Client: The target is the ribonuclease P protein component from Neorickettsia: MRLRGVKILSGRTFRYYQCNSFGCRSGSILLLISRGTTVEPVVGFIVTKKVGSAVKRNKVRRKLRGLLPFLVSMKKLLNRAYIFIPSPASVFSDFSAMREDVLSCLERAGRSH

The starting nanobody, numbered sequentially along its chain: DVQLVESGGGLVQPGGSLRLSCAASGDIGSIYNTGWYRQAPGKQRELVATISFLGATLYADSVKGRFTISRDNAKNTVYLQMNSLRPEDTAVYYCNAQAANWWDTDRDYWGQGTLVTVSS

Co-folded model of the target and the binder:
């Protein structure tokens, strides 16, 4: 499955990258980034029940997915796997705050890896 | 900071079983991955098994089907159940935790290691 040309993680690949990635945390976002390269950028989202009700989880999920067009247009995604994992506090983050947290993680990862 | 305390190593005969434990304390909420590595004399440290904070697991091919990693969230403890042990499993086993916080780069934390010897 693809969203705005970005492949979405599924199945065993998703479990693999949970266990074999670098982590970066900013605000209400944990971002896992694969240690190795992929053929193309691949993204996944994990919004657990600890975030809240189904309505709250879907709201957070939509905000995260809404970042993809911006990240693609600004060429912020390399040929790696990225897993976005919001904390319960993300329910209270507006889109702009969430964007800044994701950008912070991507910038720090670029400097270190 | 995260502190890791390992236990459960020892001497066991081929075909036997052993259970390793790794208890985590300190800033445990920052941990996103915990696992076991091992190092035999003259060899590089190698991954054995990992478990994510969400329960996803990954195993080295050499231990699949024989070893099981699990987590008890109430005790903040990760276990490695080792069955059908072979002489080549002899090594010092290290617990590792990967953690990330808001203002720092991610960090690896290591235990002191526990020796597992598989010998007749």
């Amino acid at each position: 499955m693809r969203l705005r040309g970005v492949k979405i993680l599924s199945g065993r690949t998703f479990r693999y990258y949970q266990c074999n990635s670098f982590g970066c945390r900013s605000g209400s976002i944990l971002l896992l980034i694969s240690r190795g390269t992929t053929v193309e950028p691949v993204v996944g989202f994990i919004v657990t029940k600890k975030v809240g009700s189904a309505v709250k989880r879907n709201k957070v999920r939509r905000k995260l997915r809404g970042l993809l067009p911006f990240l693609v247009s600004m060429k912020k995604l390399l040929n790696r796997a990225y897993i976005f994992i919001p904390s319960p506090a993300s329910v209270f983050s507006d889109f702009s705050a969430m964007r800044e947290d994701v950008l912070s993680c991507l910038e720090r990862a670029g400097r270190s890896h | 900071d995260v502190q890791l305390v390992e236990s459960g190593g020892g001497l066991v005969q081929p075909g036997g079983s052993l259970r390793l434990s790794c208890a985590a304390s300190g800033d445990i909420g920052s941990i996103y991955n915990t696992g076991w590595y091992r190092q035999a004399p003259g060899k590089q440290r190698e991954l054995v098994a990992t478990i994510s904070f969400l329960g996803a697991t990954l195993y080295a091919d050499s231990v699949k089907g024989r070893f099981t990693i699990s987590r008890d969230n109430a005790k903040n403890t990760v276990y490695l159940q080792m069955n059908s042990l072979r002489p080549e499993d002899t090594a010092v086993y290290y617990c590792n935790a990967q953690a990330a916080n808001w203002w720092d780069t991610d960090r690896d934390y290591w235990g002191q290691g526990t020796l597992v010897t598989v010998s007749s």

Consultant: Every structure and binding outcome here is computed, and none is measured.

Client: For the first step, does the binder bind better with Ser52Gly and Thr57Ile?

Consultant: No, it is predicted to bind worse. In CDR2, Ser52 hydrogen-bonds to the target's helical Gln18 and rests against it, while Thr57 grazes its Cys19. The variant has no reliable modelled placement. Losing the serine hydroxyl may matter, but either edit could be responsible.

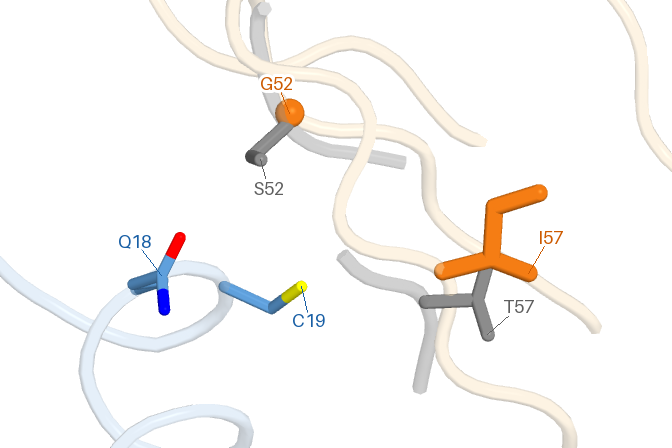
Ser52Gly and Thr57Ile by Gln18 and Cys19, with old side chains gray, new ones orange and target residues blue. Each close-up shows one of several predicted models, with close polar atoms joined by dashes; some don't hold up in repeat predictions, and the text doesn't count them.

Client: What's the binding outcome of Asn101Ser?

Consultant: No meaningful shift is predicted. Both small polar residues at this CDR3 position only brush the target's Arg25 and Arg108, so there is probably little to lose. The starting sequence remains the working design.

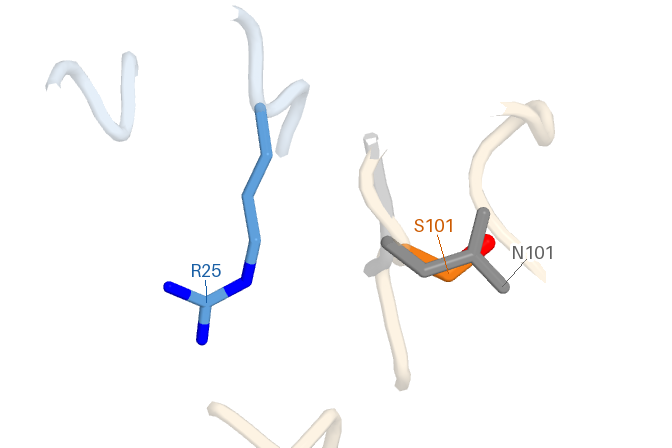
Asn101Ser near the target's Arg25.

Client: I need a binder at least as good as the working design. Does Leu58Asp clear that bar?

Consultant: No, it falls short in the predictions. Leu58, in CDR2, lies against Tyr16 and Cys19 on the target's helix, and with aspartate no dependable binding arrangement emerges. A short, charged side chain probably suits that greasy patch poorly.

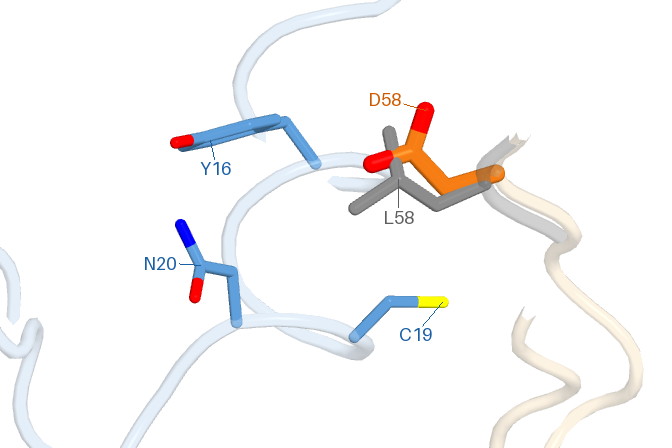
Leu58Asp laid onto the earlier design's pose, with the target's Tyr16, Cys19 and Asn20.

Client: With Trp102Asp, is binding tightened or loosened?

Consultant: Tightened, by the look of the models. The CDR3 tryptophan leans on the target's Ser26. Aspartate trades that for a hydrogen bond to the backbone of the target's Gly27, and keeps the binder's backbone bond to Arg108. A compact acceptor seems to suit this loop better than a broad ring. The edit joins the working design.

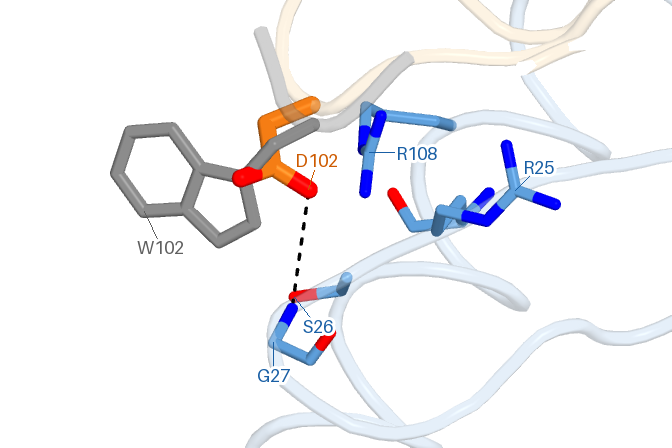
Trp102Asp with the target's Arg25, Ser26, Gly27 and Arg108.

Client: Does Tyr32Phe make it bind better?

Consultant: Yes, better, as predicted. Tyr32, in CDR1, sits against the target's strand residues Phe22, Gly23 and Leu32 and hydrogen-bonds to the Gly23 backbone. Phenylalanine keeps the packing without that bond, while the binder's Gln98 gains one to the target's Ser21 backbone. The ring appears to be what this nonpolar surface needs. Phe32 is carried forward.

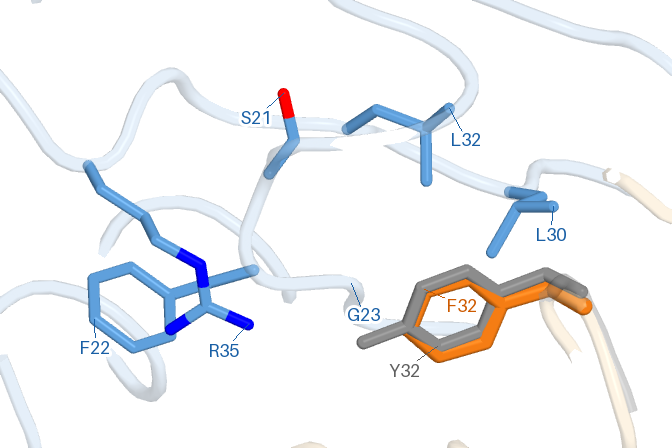
Tyr32Phe among the target's Ser21, Phe22, Gly23, Leu30, Leu32 and Arg35.

Client: What does Asp102Tyr do to binding?

Consultant: A reduction is predicted. The backbone bond to the target's Arg108 survives, but the bond to its Gly27 goes. Both aromatics tried here trail aspartate, which suggests that its small carboxylate is the useful feature. Asp102 stays.

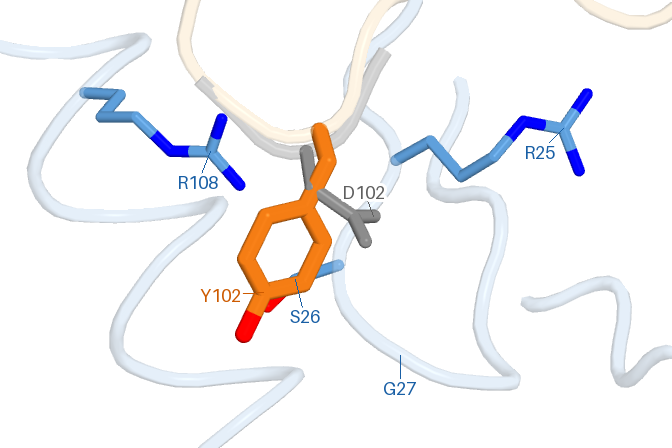
Asp102Tyr with the target's Arg25, Ser26, Gly27 and Arg108.

Client: Is a variant with Leu54Gln and Asp104Glu at least as good as the working design?

Consultant: No, its predicted binding falls short. Gln54 in CDR2 still meets the target's Ile46, as leucine does, but Glu104 in CDR3 only skims Arg108, losing a backbone bond. The binder's Ser52 and Asp102 lose their bonds to Gln18 and Gly27, and its Asn33 switches from the target's Cys19 backbone to Gln18's. The disturbance is widespread, and neither edit can be singled out.

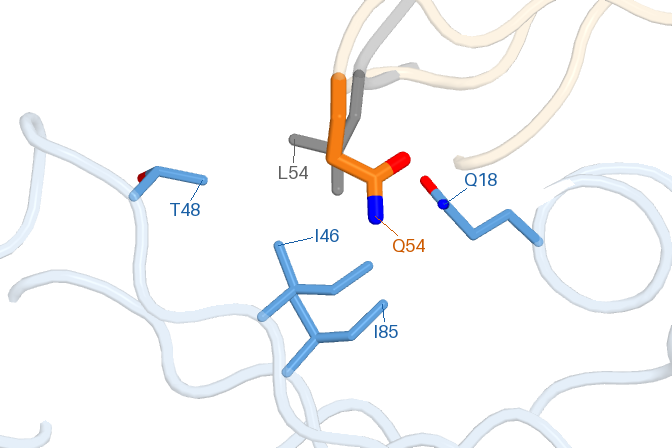
Leu54Gln near the target's Gln18, Ile46, Thr48 and Ile85.

Client: Do Asn33Ala and Asn101Phe tighten or loosen binding?

Consultant: They tighten it in the predictions. Asn33, in CDR1, touches the target's Cys19 and bonds to its backbone, whereas alanine just grazes Gln18. Position 101 keeps its backbone bond to Arg108. The binder's Thr50 and Ala100 now settle against Cys19 and Gly23, while its Phe32 and Thr105 leave Phe22 and Ser112. These trades don't clearly explain the gain or credit either edit. Both enter the working design.

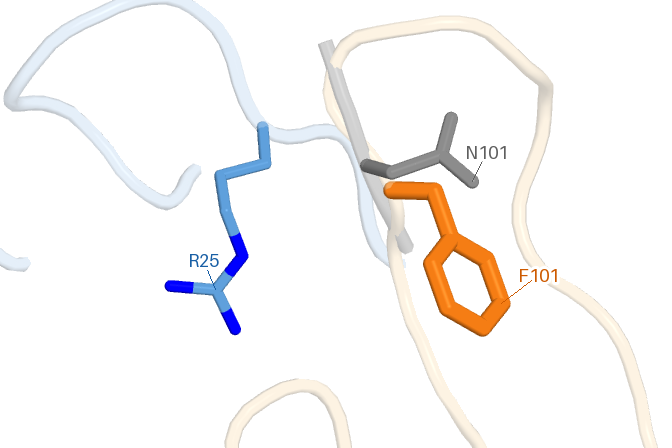
Asn101Phe near the target's Arg25.

Client: Is binding better with Gln98Asn?

Consultant: No, it is expected to be worse. Gln98, in CDR3, bonds to the backbone of the target's Ser21. Asparagine has the same amide on a shorter arm, apparently too short, and merely brushes Arg35. A new backbone bond between the binder's Asp106 and the target's Gly23 doesn't compensate.

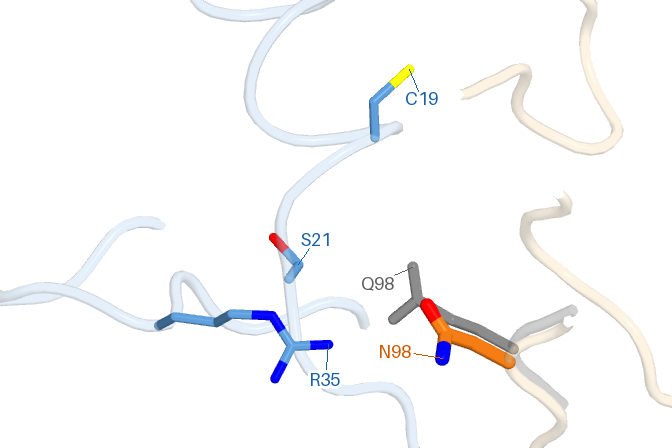
Gln98Asn with the target's Cys19, Ser21 and Arg35.

Client: What's the outcome for Phe101Lys?

Consultant: A reduction in predicted binding. Position 101 still bonds through its backbone to the target's Arg108, but Asp102 loses Gly27 and Asp104 loses Arg108. That is despite new contacts from the binder's Gln98 to the Cys19 backbone, Ala100 to Arg25, and Asp108 to Arg35, a salt bridge. Positive charge may unsettle CDR3 on this arginine-rich surface.

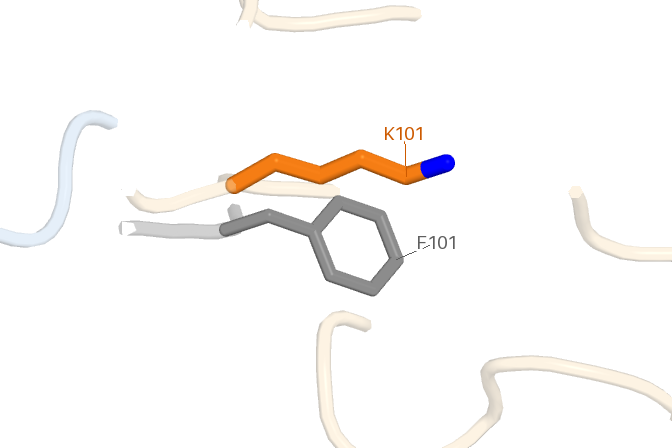
Phe101Lys, with no target residue close enough to be drawn.

Client: Does Gln98Gly match or beat the working design?

Consultant: No, it is predicted to fall far short. Glycine gives up the bond to the target's Ser21 and makes no lasting contact, although the binder's Phe32 regains the target's Phe22. Together with the asparagine result, this points to a need for glutamine's reach, and glycine may also make the loop floppier.

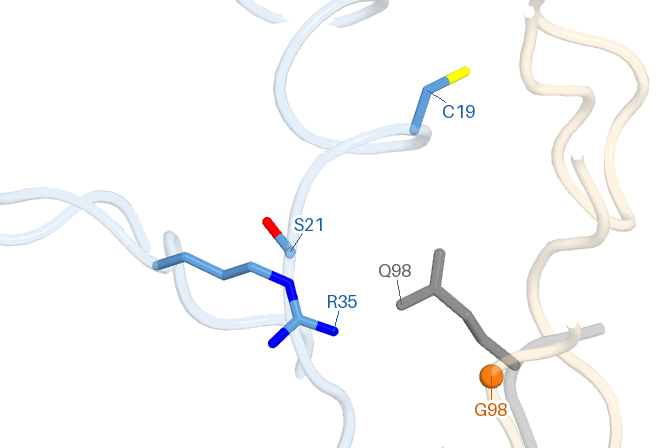
Gln98Gly with the target's Cys19, Ser21 and Arg35.

Client: With Ala56Ile, is the grip tighter or looser?

Consultant: Looser, going by the models. Ala56, in CDR2, nestles against the target's Arg15 and Gln18. Isoleucine touches Arg15 and Cys19 instead, and the binder's Ser52 loses its bond to Gln18, though Gln98 gains one to the Cys19 backbone. The branched side chain probably crowds the helix, so alanine stays.

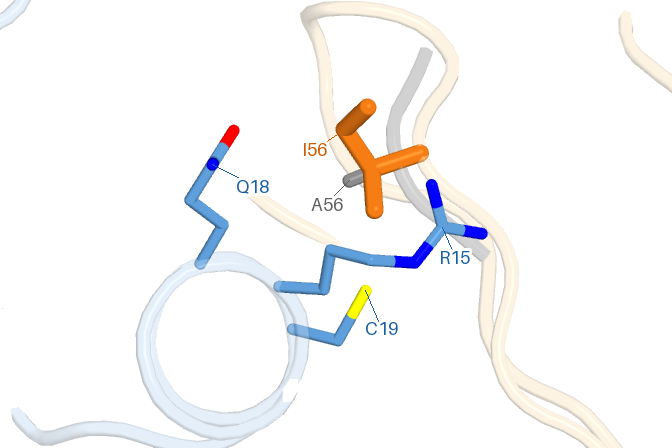
Ala56Ile against the target's Arg15, Gln18 and Cys19.

Client: Does it bind better with Leu54Phe and Gln98Glu?

Consultant: No, far worse by prediction. Leu54 normally rests on the target's Ile46 and Gln98 bonds to its Ser21, but this variant finds no trustworthy placement. Phenylalanine may be too bulky, and glutamate can't donate a hydrogen bond as glutamine can, but this step doesn't separate the two.

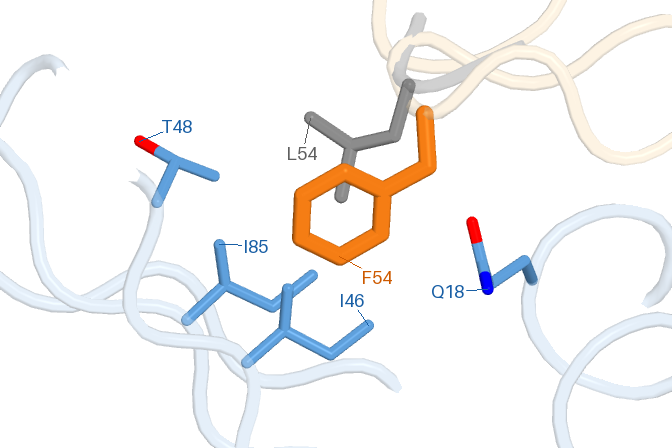
Leu54Phe laid onto the earlier design's pose, with the target's Gln18, Ile46, Thr48 and Ile85.

Client: How does binding respond to Trp103Gly with Asp104Glu?

Consultant: An improvement is predicted. Trp103 has no consistent target contact, whereas glycine's backbone bonds to the target's Arg25 backbone and to Arg108. Position 104 swaps its bond to Arg108 for backbone pairing with Arg25. The binder's Asp106 pairs with the Gly23 backbone and Thr105 meets Arg108, though Ala100 leaves Gly23. CDR3 seems to lie along the target's strand, perhaps helped by glycine's flexibility, but neither edit is tested alone. Both join the working design.

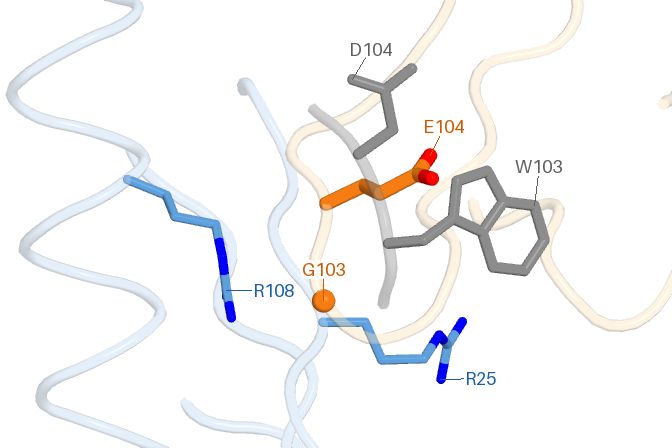
Trp103Gly and Asp104Glu by the target's Arg25 and Arg108.

Client: Does Leu58Thr at least hold the working design's level?

Consultant: No, its computed binding falls well below it. Leucine covers the target's Tyr16 and Cys19, while threonine reaches only Cys19. Like aspartate, it is shorter and more polar, so this patch appears to need a longer hydrophobic side chain.

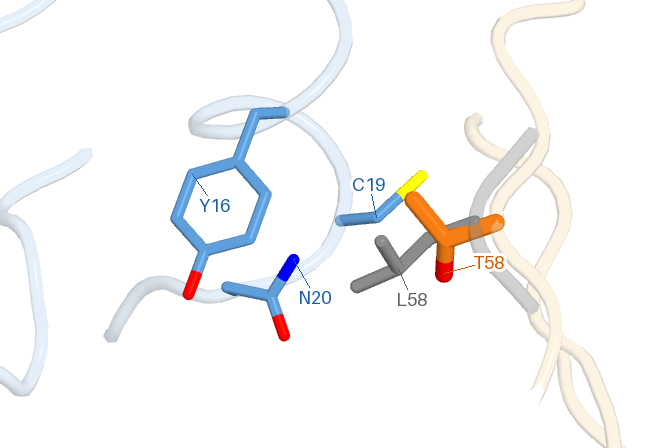
Leu58Thr with the target's Tyr16, Cys19 and Asn20.

Client: Do Thr105Pro and Asp106Glu tighten or loosen binding?

Consultant: Seemingly neither, in the predictions. Proline abandons threonine's packing on the target's Arg108 and Ser112. Glu106 exchanges aspartate's packing on Phe22 and Gly23, and its backbone pairing, for a side-chain bond to the Gly23 backbone and a salt bridge with Arg35. The binder's Asp102 gains Ser26, but Gly103 loses its bond to Arg108 and Glu104 its bond to Arg25. Gains and losses may cancel, and the working design is unchanged.

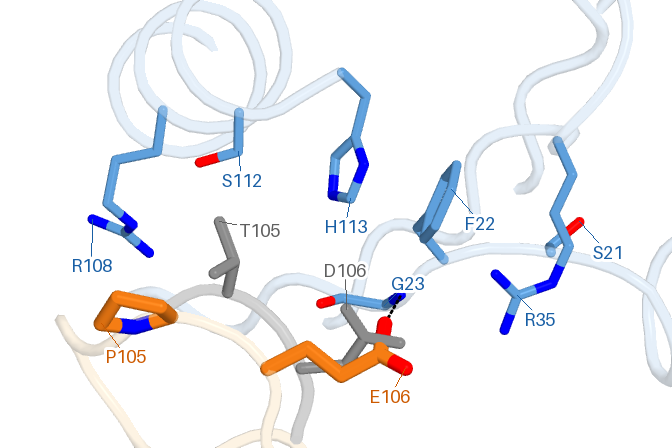
Thr105Pro and Asp106Glu with the target's Ser21, Phe22, Gly23, Arg35, Arg108, Ser112 and His113.

Client: Which design is best overall?

Consultant: The one carrying Tyr32Phe, Asn33Ala, Asn101Phe, Trp102Asp, Trp103Gly and Asp104Glu. It is predicted to bind far better than the start, with a confidently modelled interface: DVQLVESGGGLVQPGGSLRLSCAASGDIGSIFATGWYRQAPGKQRELVATISFLGATLYADSVKGRFTISRDNAKNTVYLQMNSLRPEDTAVYYCNAQAAFDGETDRDYWGQGTLVTVSS

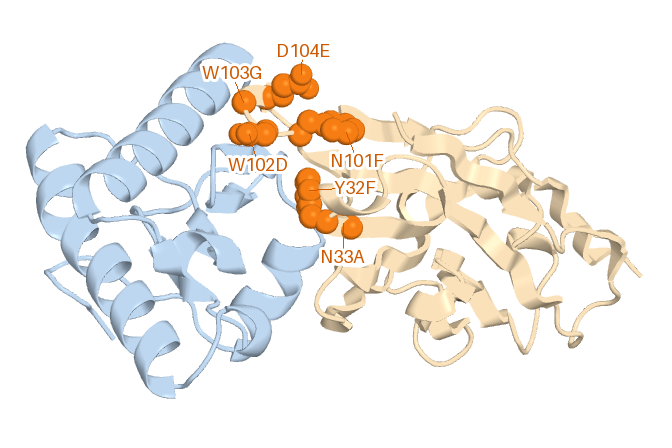
The final complex, with the target pale blue, the binder pale orange and side chains that differ from the start as orange spheres.

Client: So what does this target want from a binder?

Consultant: Against the target's helix from Arg15 to Cys19, the predictions favor hydrophobic Leu58 and small Ala56, with Ser52 bonding to Gln18. On its strands they favor a nonpolar ring, Phe32, over Gly23 and Leu32. The binder's Phe53 covers Leu30 and Ile85, and Leu54 meets Ile46, though neither is varied alone.

In CDR3, they favor Gln98 reaching the target's Ser21 backbone and compact Asp102 bonding to its Gly27. Gly103, Glu104 and Asp106 pair backbone to backbone with the target's Arg25 and Gly23.

They disfavor short polar residues at binder position 58, added bulk at 56, shortening at 98, lysine at 101 and aromatics at 102. A new salt bridge is no guarantee of a predicted gain when hydrogen bonds along CDR3 are lost with it.